# Editing a nanobody against a BolA family regulator

The starting design is a 113-residue nanobody that sits against a mostly helical face of a BolA family transcriptional regulator from Pseudomonadota. Every complex here is modelled, and every binding outcome is a prediction rather than a measurement.

Target: MSTPVIADMRSALESALAPRSLEIIDDSARHVGHTGARGGGHFRVTLVAEAFRGRSQLERHRLVYAALAPLMSGAVHAVNIIARAPDESV

Starting binder: DVQLVESGGGLVQPGGSLRLSCAASESISSTKGMAWYRQGPGEQRELVAVIINTSFTMYADSVKGRFTISRDNAKNMVYLLMSNLRPEDTAVYYCNRIGREPWGQGTQVTVSS

Co-folded model of the target and the binder:
């Protein structure tokens, strides 16, 4: 079971990037203090996708932010992105 | 299963232009990420262009400034406008949802003098 925000993030990322794996963790509890309690949450997104093959980390982050853009104006305050291509070992 | 059919390939001289088309068997309005890939003789398939949502685009370095990806969700179409074509652009071009299998038949583009 996921929060409504995580479900929305998962749907957006799956639709835009078709990741082979996708993990979204709500990390908001570690960032309480400034605006976290009032604003959108802090999330850690780990994904593997073919779209990242041959792309720099900057390009990969731009793809993820493009997919999440509608959510970044409200429910999503900050995202920590770990983006790998399928040929990259863990 | 969504079927994607590529068309518009052909033989063209260096410096020429082609527009590739990708027709979907059902609505693609809910599919936010579409891409063109290509595979040259003896080469691995490579991502050429991506369109996410209505307006975000990203291109392989080898085609930046020469190729334009676009989509028309009302017609269930994705396009690749290729200009200033070079012999190294010779490949079979594939349209797909980003990262999805299986691949279609593709459309052959041959750039030769």
């Amino acid at each position: 079971m996921s929060t409504p925000v995580i479900a929305d993030m998962r749907s957006a990322l799956e639709s835009a990037l078709a990741p082979r794996s996708l993990e979204i963790i709500d990390d908001s509890a570690r960032h309480v203090g400034h605006t976290g309690a009032r604003g959108g949450g802090h999330f850690r997104v780990t994904l593997v996708a073919e779209a990242f093959r041959g792309r720099s980390q900057l390009e990969r982050h731009r793809l993820v932010y493009a997919a999440l853009a509608p959510l970044m104006s409200g429910a999503v305050h900050a995202v920590n992105i770990i983006a790998r291509a399928p040929d990259e070992s863990v | 299963d969504v079927q994607l059919v590529e068309s518009g390939g052909g033989l063209v001289q260096p410096g020429g232009s082609l527009r590739l088309s990708c027709a979907a068997s059902e609505s693609i309005s809910s599919t936010k990420g579409m891409a063109w890939y290509r595979q040259g003789p003896g080469e691995q398939r490579e991502l050429v262009a991506v369109i996410i949502n209505t307006s975000f685009t990203m291109y392989a370095d080898s085609v930046k400034g020469r190729f334009t990806i676009s989509r028309d969700n009302a017609k269930n179409m994705v396009y690749l406008l290729m200009s200033n074509l070079r012999p190294e652009d010779t490949a079979v071009y594939y349209c797909n949802r980003i990262g999805r299998e299986p691949w279609g038949q593709g459309t052959q583009v041959t750039v030769s003098s």

Numbering runs sequentially along each chain and follows no antibody scheme. In the binder's CDR2 loop, Ile52, Phe56 and Met58 together cover target Glu59, Arg62, Leu63 and Ala66. Binder Gly33, in CDR1, makes a backbone-to-backbone hydrogen bond with target Ser15, while CDR3 rests against target Leu17, Ala18 and Ala51. Framework Lys64 forms a salt bridge with target Glu59, which also lies near the like charge of binder Asp61.

Each trial edits the parent, meaning the best design so far.

## CDR1 and CDR2

Trial 1 puts isoleucine in place of Thr31, which grazes target Ser15, and asparagine in place of Met58, which lies against target Glu59 and Leu63. With both edits in place, predicted binding falls sharply. No reliable pose emerges. Losing methionine's nonpolar reach may matter, but the two effects cannot be separated.

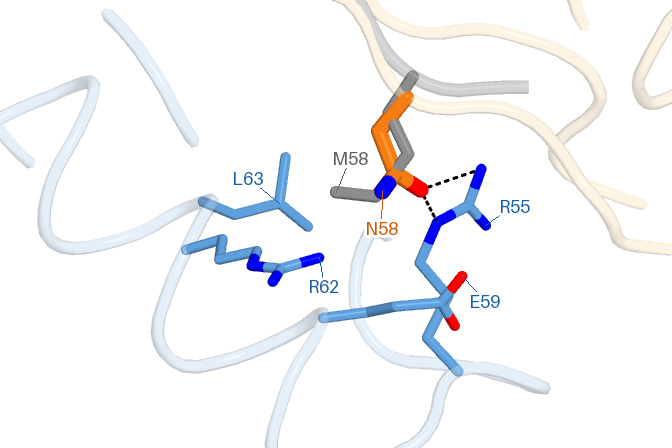
Asparagine in place of Met58 near target Arg55, Glu59, Arg62 and Leu63, with the old side chain gray, the new one orange and target residues blue. Throughout, dashed lines are the polar contacts of just the one model drawn; the text counts only contacts that most of the models share.

Trial 2 puts tyrosine in place of Ser30, which has no lasting contact with the target. The variant is predicted to engage the target better than the parent does, and Tyr30 is carried forward. The tyrosine makes no lasting contact either, so the contacts do not explain the gain.

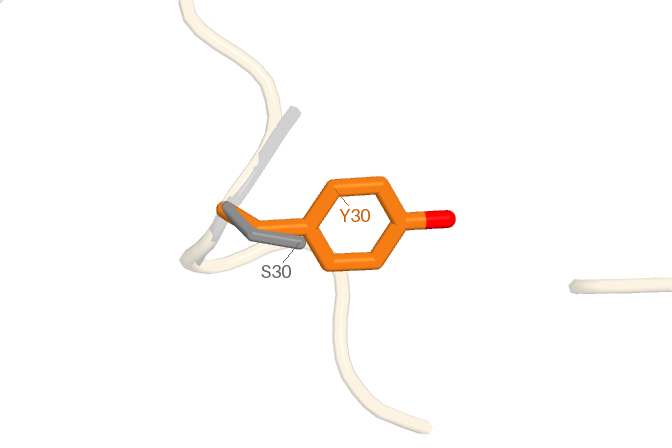
Tyrosine in place of Ser30, with no target residue near enough to draw.

Trial 3 puts arginine in place of Asn53, which hydrogen-bonds to the backbone of target Ala66, and serine in place of Met58, which now covers target Glu59, Arg62 and Leu63. Modelled in complex, the variant seems a weaker binder. Its pose differs: Arg53 meets target Ala7, Asp8 and Ser11, forming a salt bridge with Asp8, while Ser58 only brushes target Pro70. The new charge pair apparently cannot make up for the original packing.

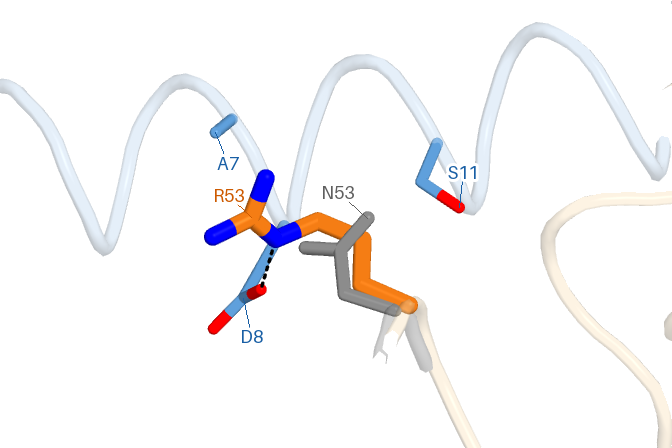
Arginine in place of Asn53 near target Ala7, Asp8 and Ser11, with the parent laid onto the new pose.

Trial 4 puts glutamine in place of Phe56, whose ring rests on target Arg62, Leu63 and Ala66. The predicted direction of binding is steeply downward, and no dependable pose is found. This patch probably favors phenylalanine's particular shape and nonpolar face, which a flexible amide lacks.

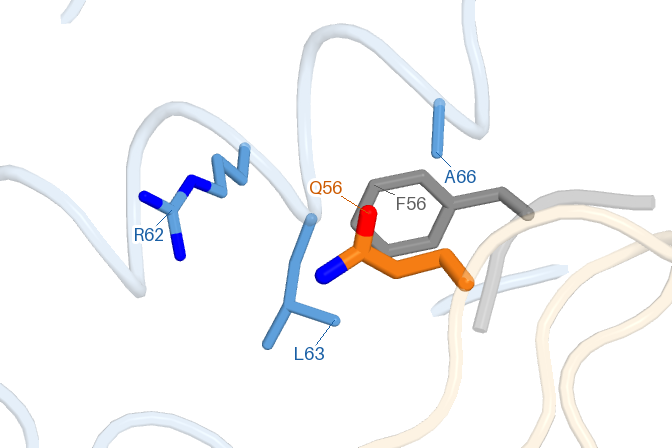
Glutamine in place of Phe56, beside target Arg62, Leu63 and Ala66.

## The loop glycines and the CDR2 side chains

Trial 5 puts aspartate in place of Gly99, a CDR3 residue that skims target Ala18. The binder bearing this edit is predicted to stick less well than the parent. Asp99 forms a salt bridge with target Arg20 and presses against target Glu50, while binder Arg100 gains a hydrogen bond to the backbone of target Glu14. Repulsion from Glu50, or the loss of glycine's backbone freedom, may outweigh these additions.

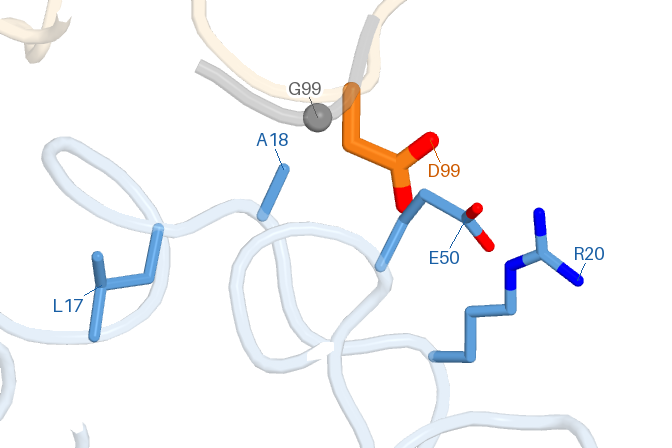
Aspartate in place of Gly99, with target Leu17, Ala18, Arg20 and Glu50.

Trial 6 puts leucine in place of Ile52, which contacts target Ala66, and isoleucine in place of Tyr59, which lightly touches target Arg55. If tested, this variant is expected to come out far behind the parent. It has no trustworthy pose. Moving the side-chain branch at position 52 could spoil a close fit, though either edit may be responsible.

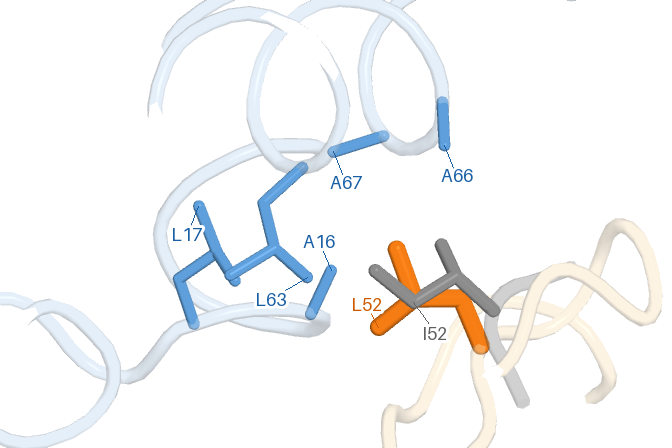
Leucine in place of Ile52, among target Ala16, Leu17, Leu63, Ala66 and Ala67.

Trial 7 puts methionine in place of Gly33, which just reaches target Ser15 and Ala16. With methionine there, computed binding drops steeply, and the pose is unresolved. The binder's backbone likely passes too close to the target to leave room for a long side chain.

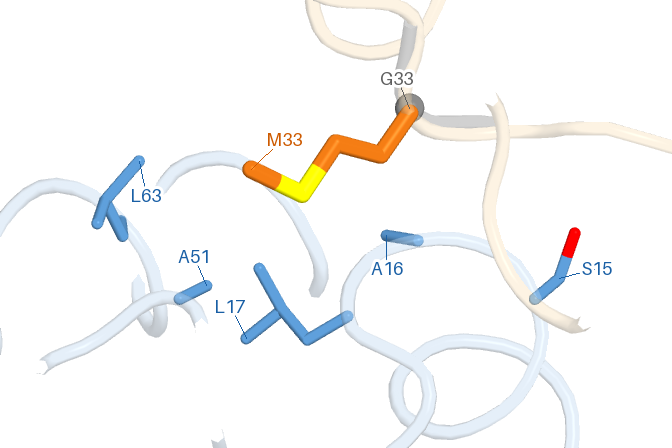
Methionine in place of Gly33, laid onto the parent's pose beside target Ser15, Ala16, Leu17, Ala51 and Leu63.

Trial 8 puts leucine in place of Phe56, over target Arg62, Leu63 and Ala66. In the prediction, the target is engaged far worse than by the parent. No convincing pose forms. Leucine is also nonpolar, so hydrophobicity alone seems insufficient without the flat ring.

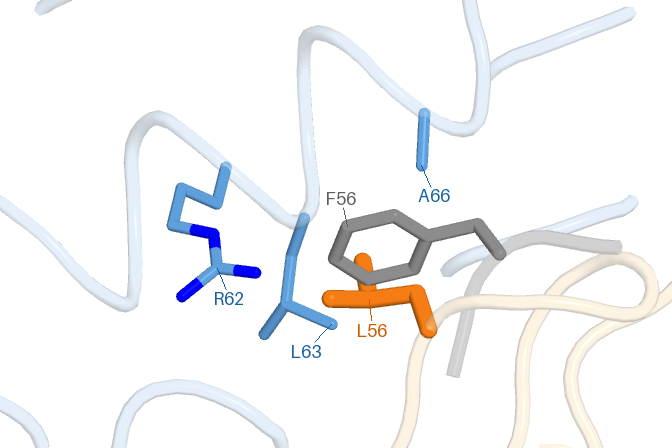
Leucine in place of Phe56, beside target Arg62, Leu63 and Ala66.

Trial 9 combines methionine in place of Gly33 with lysine in place of Gly99. The first glycine grazes target Ser15 and Ala16, and the second target Ala18. The modelled variant appears a much weaker binder, with no settled pose. Methionine alone already does comparable damage, so lysine offers no rescue and its own effect is unclear.

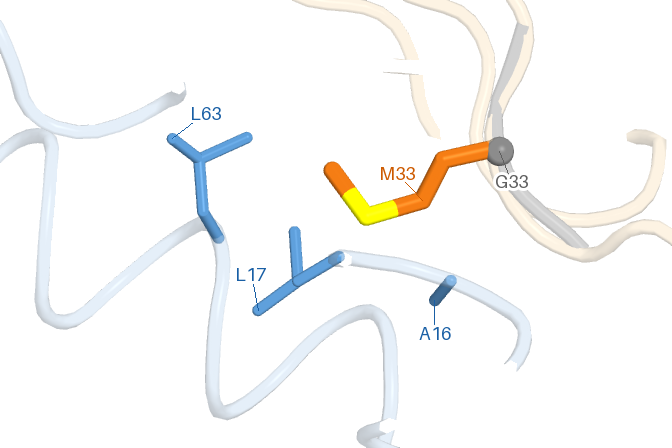
Methionine in place of Gly33, laid onto the parent's pose near target Ala16, Leu17 and Leu63.

Trial 10 puts aspartate in place of Phe56, which covers target Arg62, Leu63 and Ala66, and tryptophan in place of Gly99, in faint contact with target Ala18. Predicted binding heads sharply downward, leaving no reliable pose. Aspartate could in principle pair with target Arg62, but losing the ring probably costs more. The bulky tryptophan may contribute too.

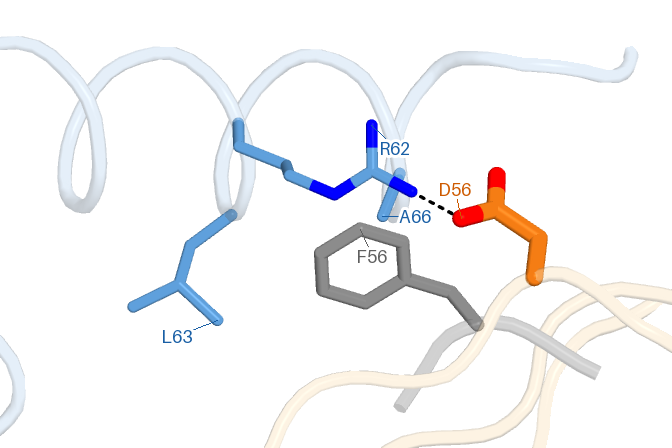
Aspartate in place of Phe56, beside target Arg62, Leu63 and Ala66.

Trial 11 puts tryptophan in place of Phe56, against the same target Arg62, Leu63 and Ala66. This binder is predicted to hold the target far less well than the parent. It cannot be placed with confidence. An aromatic side chain is apparently not enough, and the site seems matched to the size of a phenyl ring.

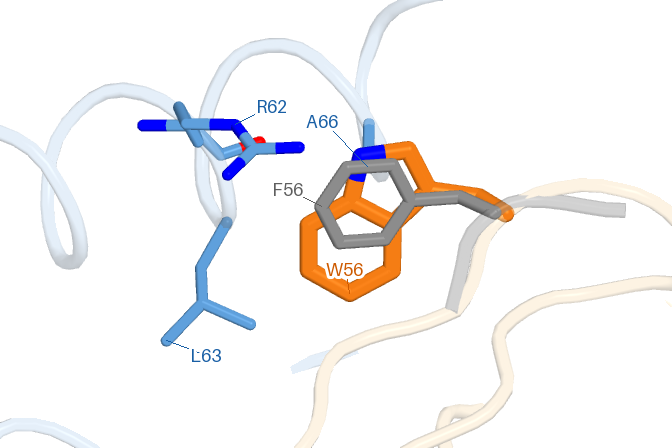
Tryptophan in place of Phe56, laid onto the parent's pose beside target Arg62, Leu63 and Ala66.

## CDR2 along the target helix

Trial 12 puts asparagine in place of Thr31, which brushes target Ser15, and tyrosine in place of Asn53, hydrogen-bonded to the backbone of target Ala66. If tested, the pair is expected to come out ahead of the parent, and both edits are carried forward. Asn31 lightly touches target Ser15 and Ala16. Tyr53 hydrogen-bonds to the backbone of target Ala67 and lies against that residue and Pro70. A ring that covers nonpolar surface while the residue still hydrogen-bonds is a plausible source of the gain, although neither edit is isolated.

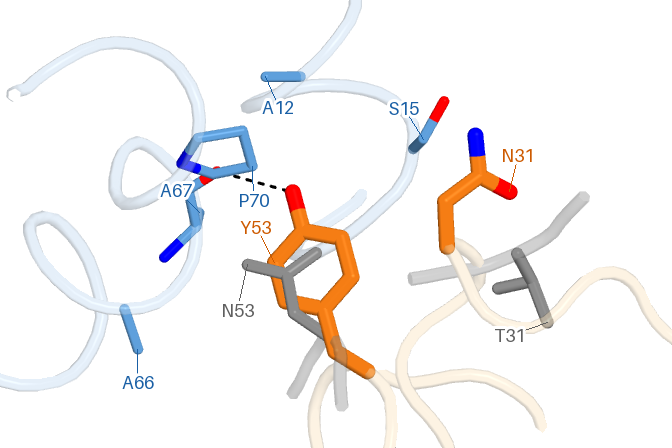
Tyrosine in place of Asn53 and asparagine in place of Thr31, with target Ala12, Ser15, Ala66, Ala67 and Pro70.

Trial 13 puts isoleucine in place of Thr57, which has no persistent target contact. With this edit in place, predicted binding falls. Ile57 also stays off the target. Elsewhere, binder Arg100 gains contact with target Ala18, and binder Lys64 loses its salt bridge to target Glu59. The effect seems indirect, perhaps a shift in how CDR2 sits.

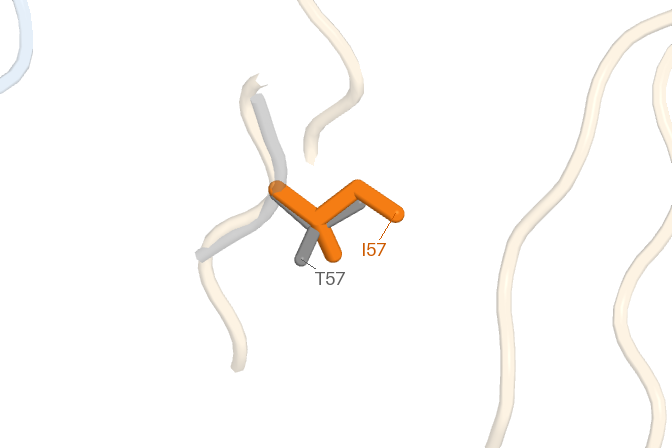
Isoleucine in place of Thr57, with no target residue near enough to draw.

Trial 14 puts phenylalanine in place of Met58, which spans target Glu59, Arg62 and Leu63, and histidine in place of Glu101, which has no regular target partner. Modelled engagement is far poorer than the parent's, with no credible pose. A rigid ring may not fit where methionine bends, though the histidine could share the blame.

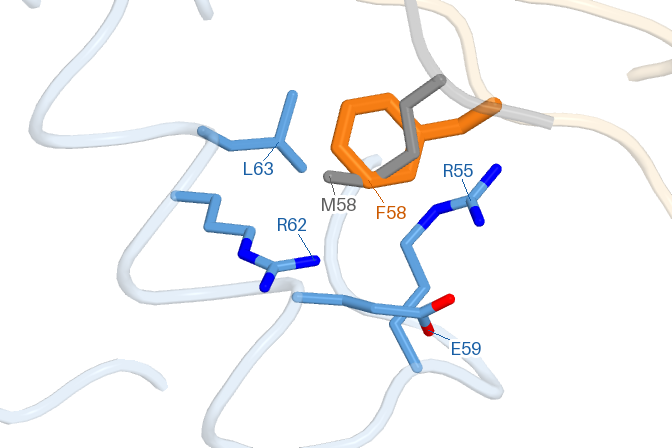
Phenylalanine in place of Met58, with target Arg55, Glu59, Arg62 and Leu63.

Trial 15 puts threonine in place of Lys32, which skims target Ser15, and tryptophan in place of Met58, over target Glu59, Arg62 and Leu63. Modelled with the target, the variant seems a far weaker binder, and its pose is undetermined. Both smaller polar and larger aromatic replacements at position 58 accompany losses. This suggests a preference for a slender nonpolar chain, although each comes with a second edit.

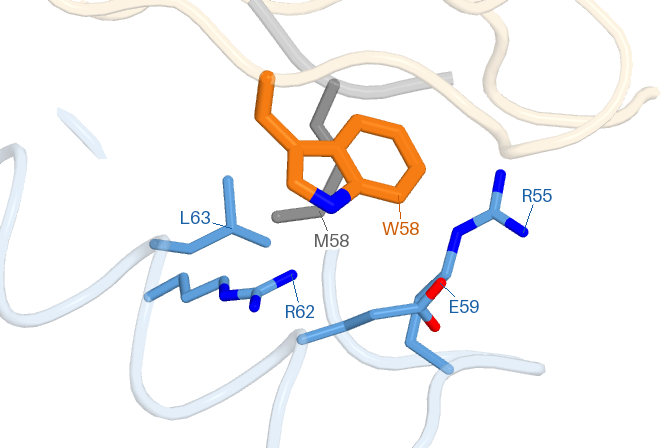
Tryptophan in place of Met58, with target Arg55, Glu59, Arg62 and Leu63.

## CDR3 at target Leu17 and the flanks of CDR2

Trial 16 puts glycine in place of Tyr53, which engages target Ala67 and Pro70, and valine in place of Ile98, which leans on target Leu17. The computed direction of binding is downward. Gly53 holds no stable contact, Val98 still meets target Leu17, and binder Ile52 gains contact with target Ala16. Losing tyrosine's packing and hydrogen bond is the likelier cause.

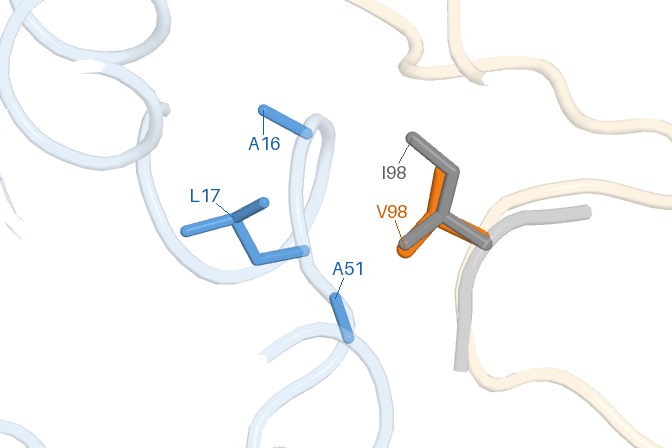
Valine in place of Ile98, near target Ala16, Leu17 and Ala51.

Trial 17 puts aspartate in place of Tyr59, whose backbone hydrogen-bonds to target Arg55, and valine in place of Ile98, against target Leu17. The binder bearing both is predicted to stick better than the parent, and both are kept. Each position retains its contact, while binder Asn31 now settles against target Ser15 and binder Met58 against target Arg55. A backbone bond can survive a side-chain change, and a negative charge may suit the nearby arginine, though no salt bridge appears. Neither edit can be credited alone.

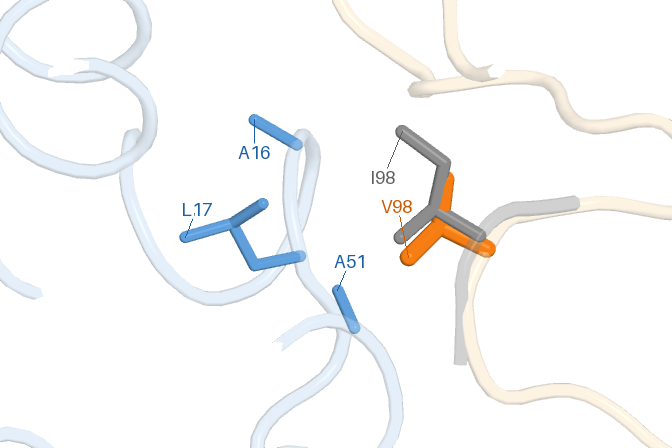
Valine in place of Ile98, with target Ala16, Leu17 and Ala51.

## The whole interface

The best design comes from trial 17 and carries Tyr30, Asn31, Tyr53, Asp59 and Val98. It is predicted to bind far better than the starting design, with a confidently modelled interface.

Final binder: DVQLVESGGGLVQPGGSLRLSCAASESISYNKGMAWYRQGPGEQRELVAVIIYTSFTMDADSVKGRFTISRDNAKNMVYLLMSNLRPEDTAVYYCNRVGREPWGQGTQVTVSS

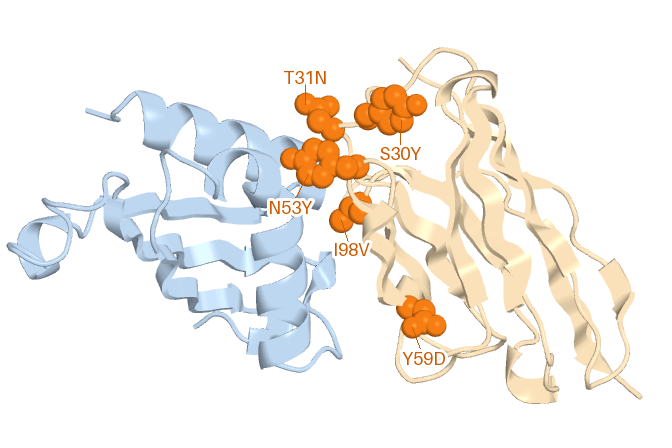
The final complex, with the target pale blue, the binder pale orange and side chains that differ from the start as orange spheres.

The predictions favor a closely fitted, largely nonpolar CDR2 over the target helix from Glu59 to Pro70. The clearest preference is for phenylalanine at binder position 56, where neither leucine, glutamine nor tryptophan substitutes. Paired edits suggest, less firmly, branched isoleucine at 52, flexible methionine at 58, and tyrosine at 53 for both packing and hydrogen bonding.

Around that core, the favored binder keeps glycine at 33, which joins Asn31 and Arg97 in hydrogen-bonding to target Ser15. An aliphatic residue at binder position 98 covers target Leu17, framework Leu47 meets target Ala51, and the backbone of binder Asp59 holds target Arg55. Binder Tyr30 is favored without an evident contact.

The predictions argue against bulk at binder position 33, reshaping Phe56 or Met58, stripping the ring from 53, isoleucine at 57 and aspartate at 99. New salt bridges to target Asp8 or Arg20 accompany weaker predicted binding, so preserving the fit appears to matter more than adding charge pairs.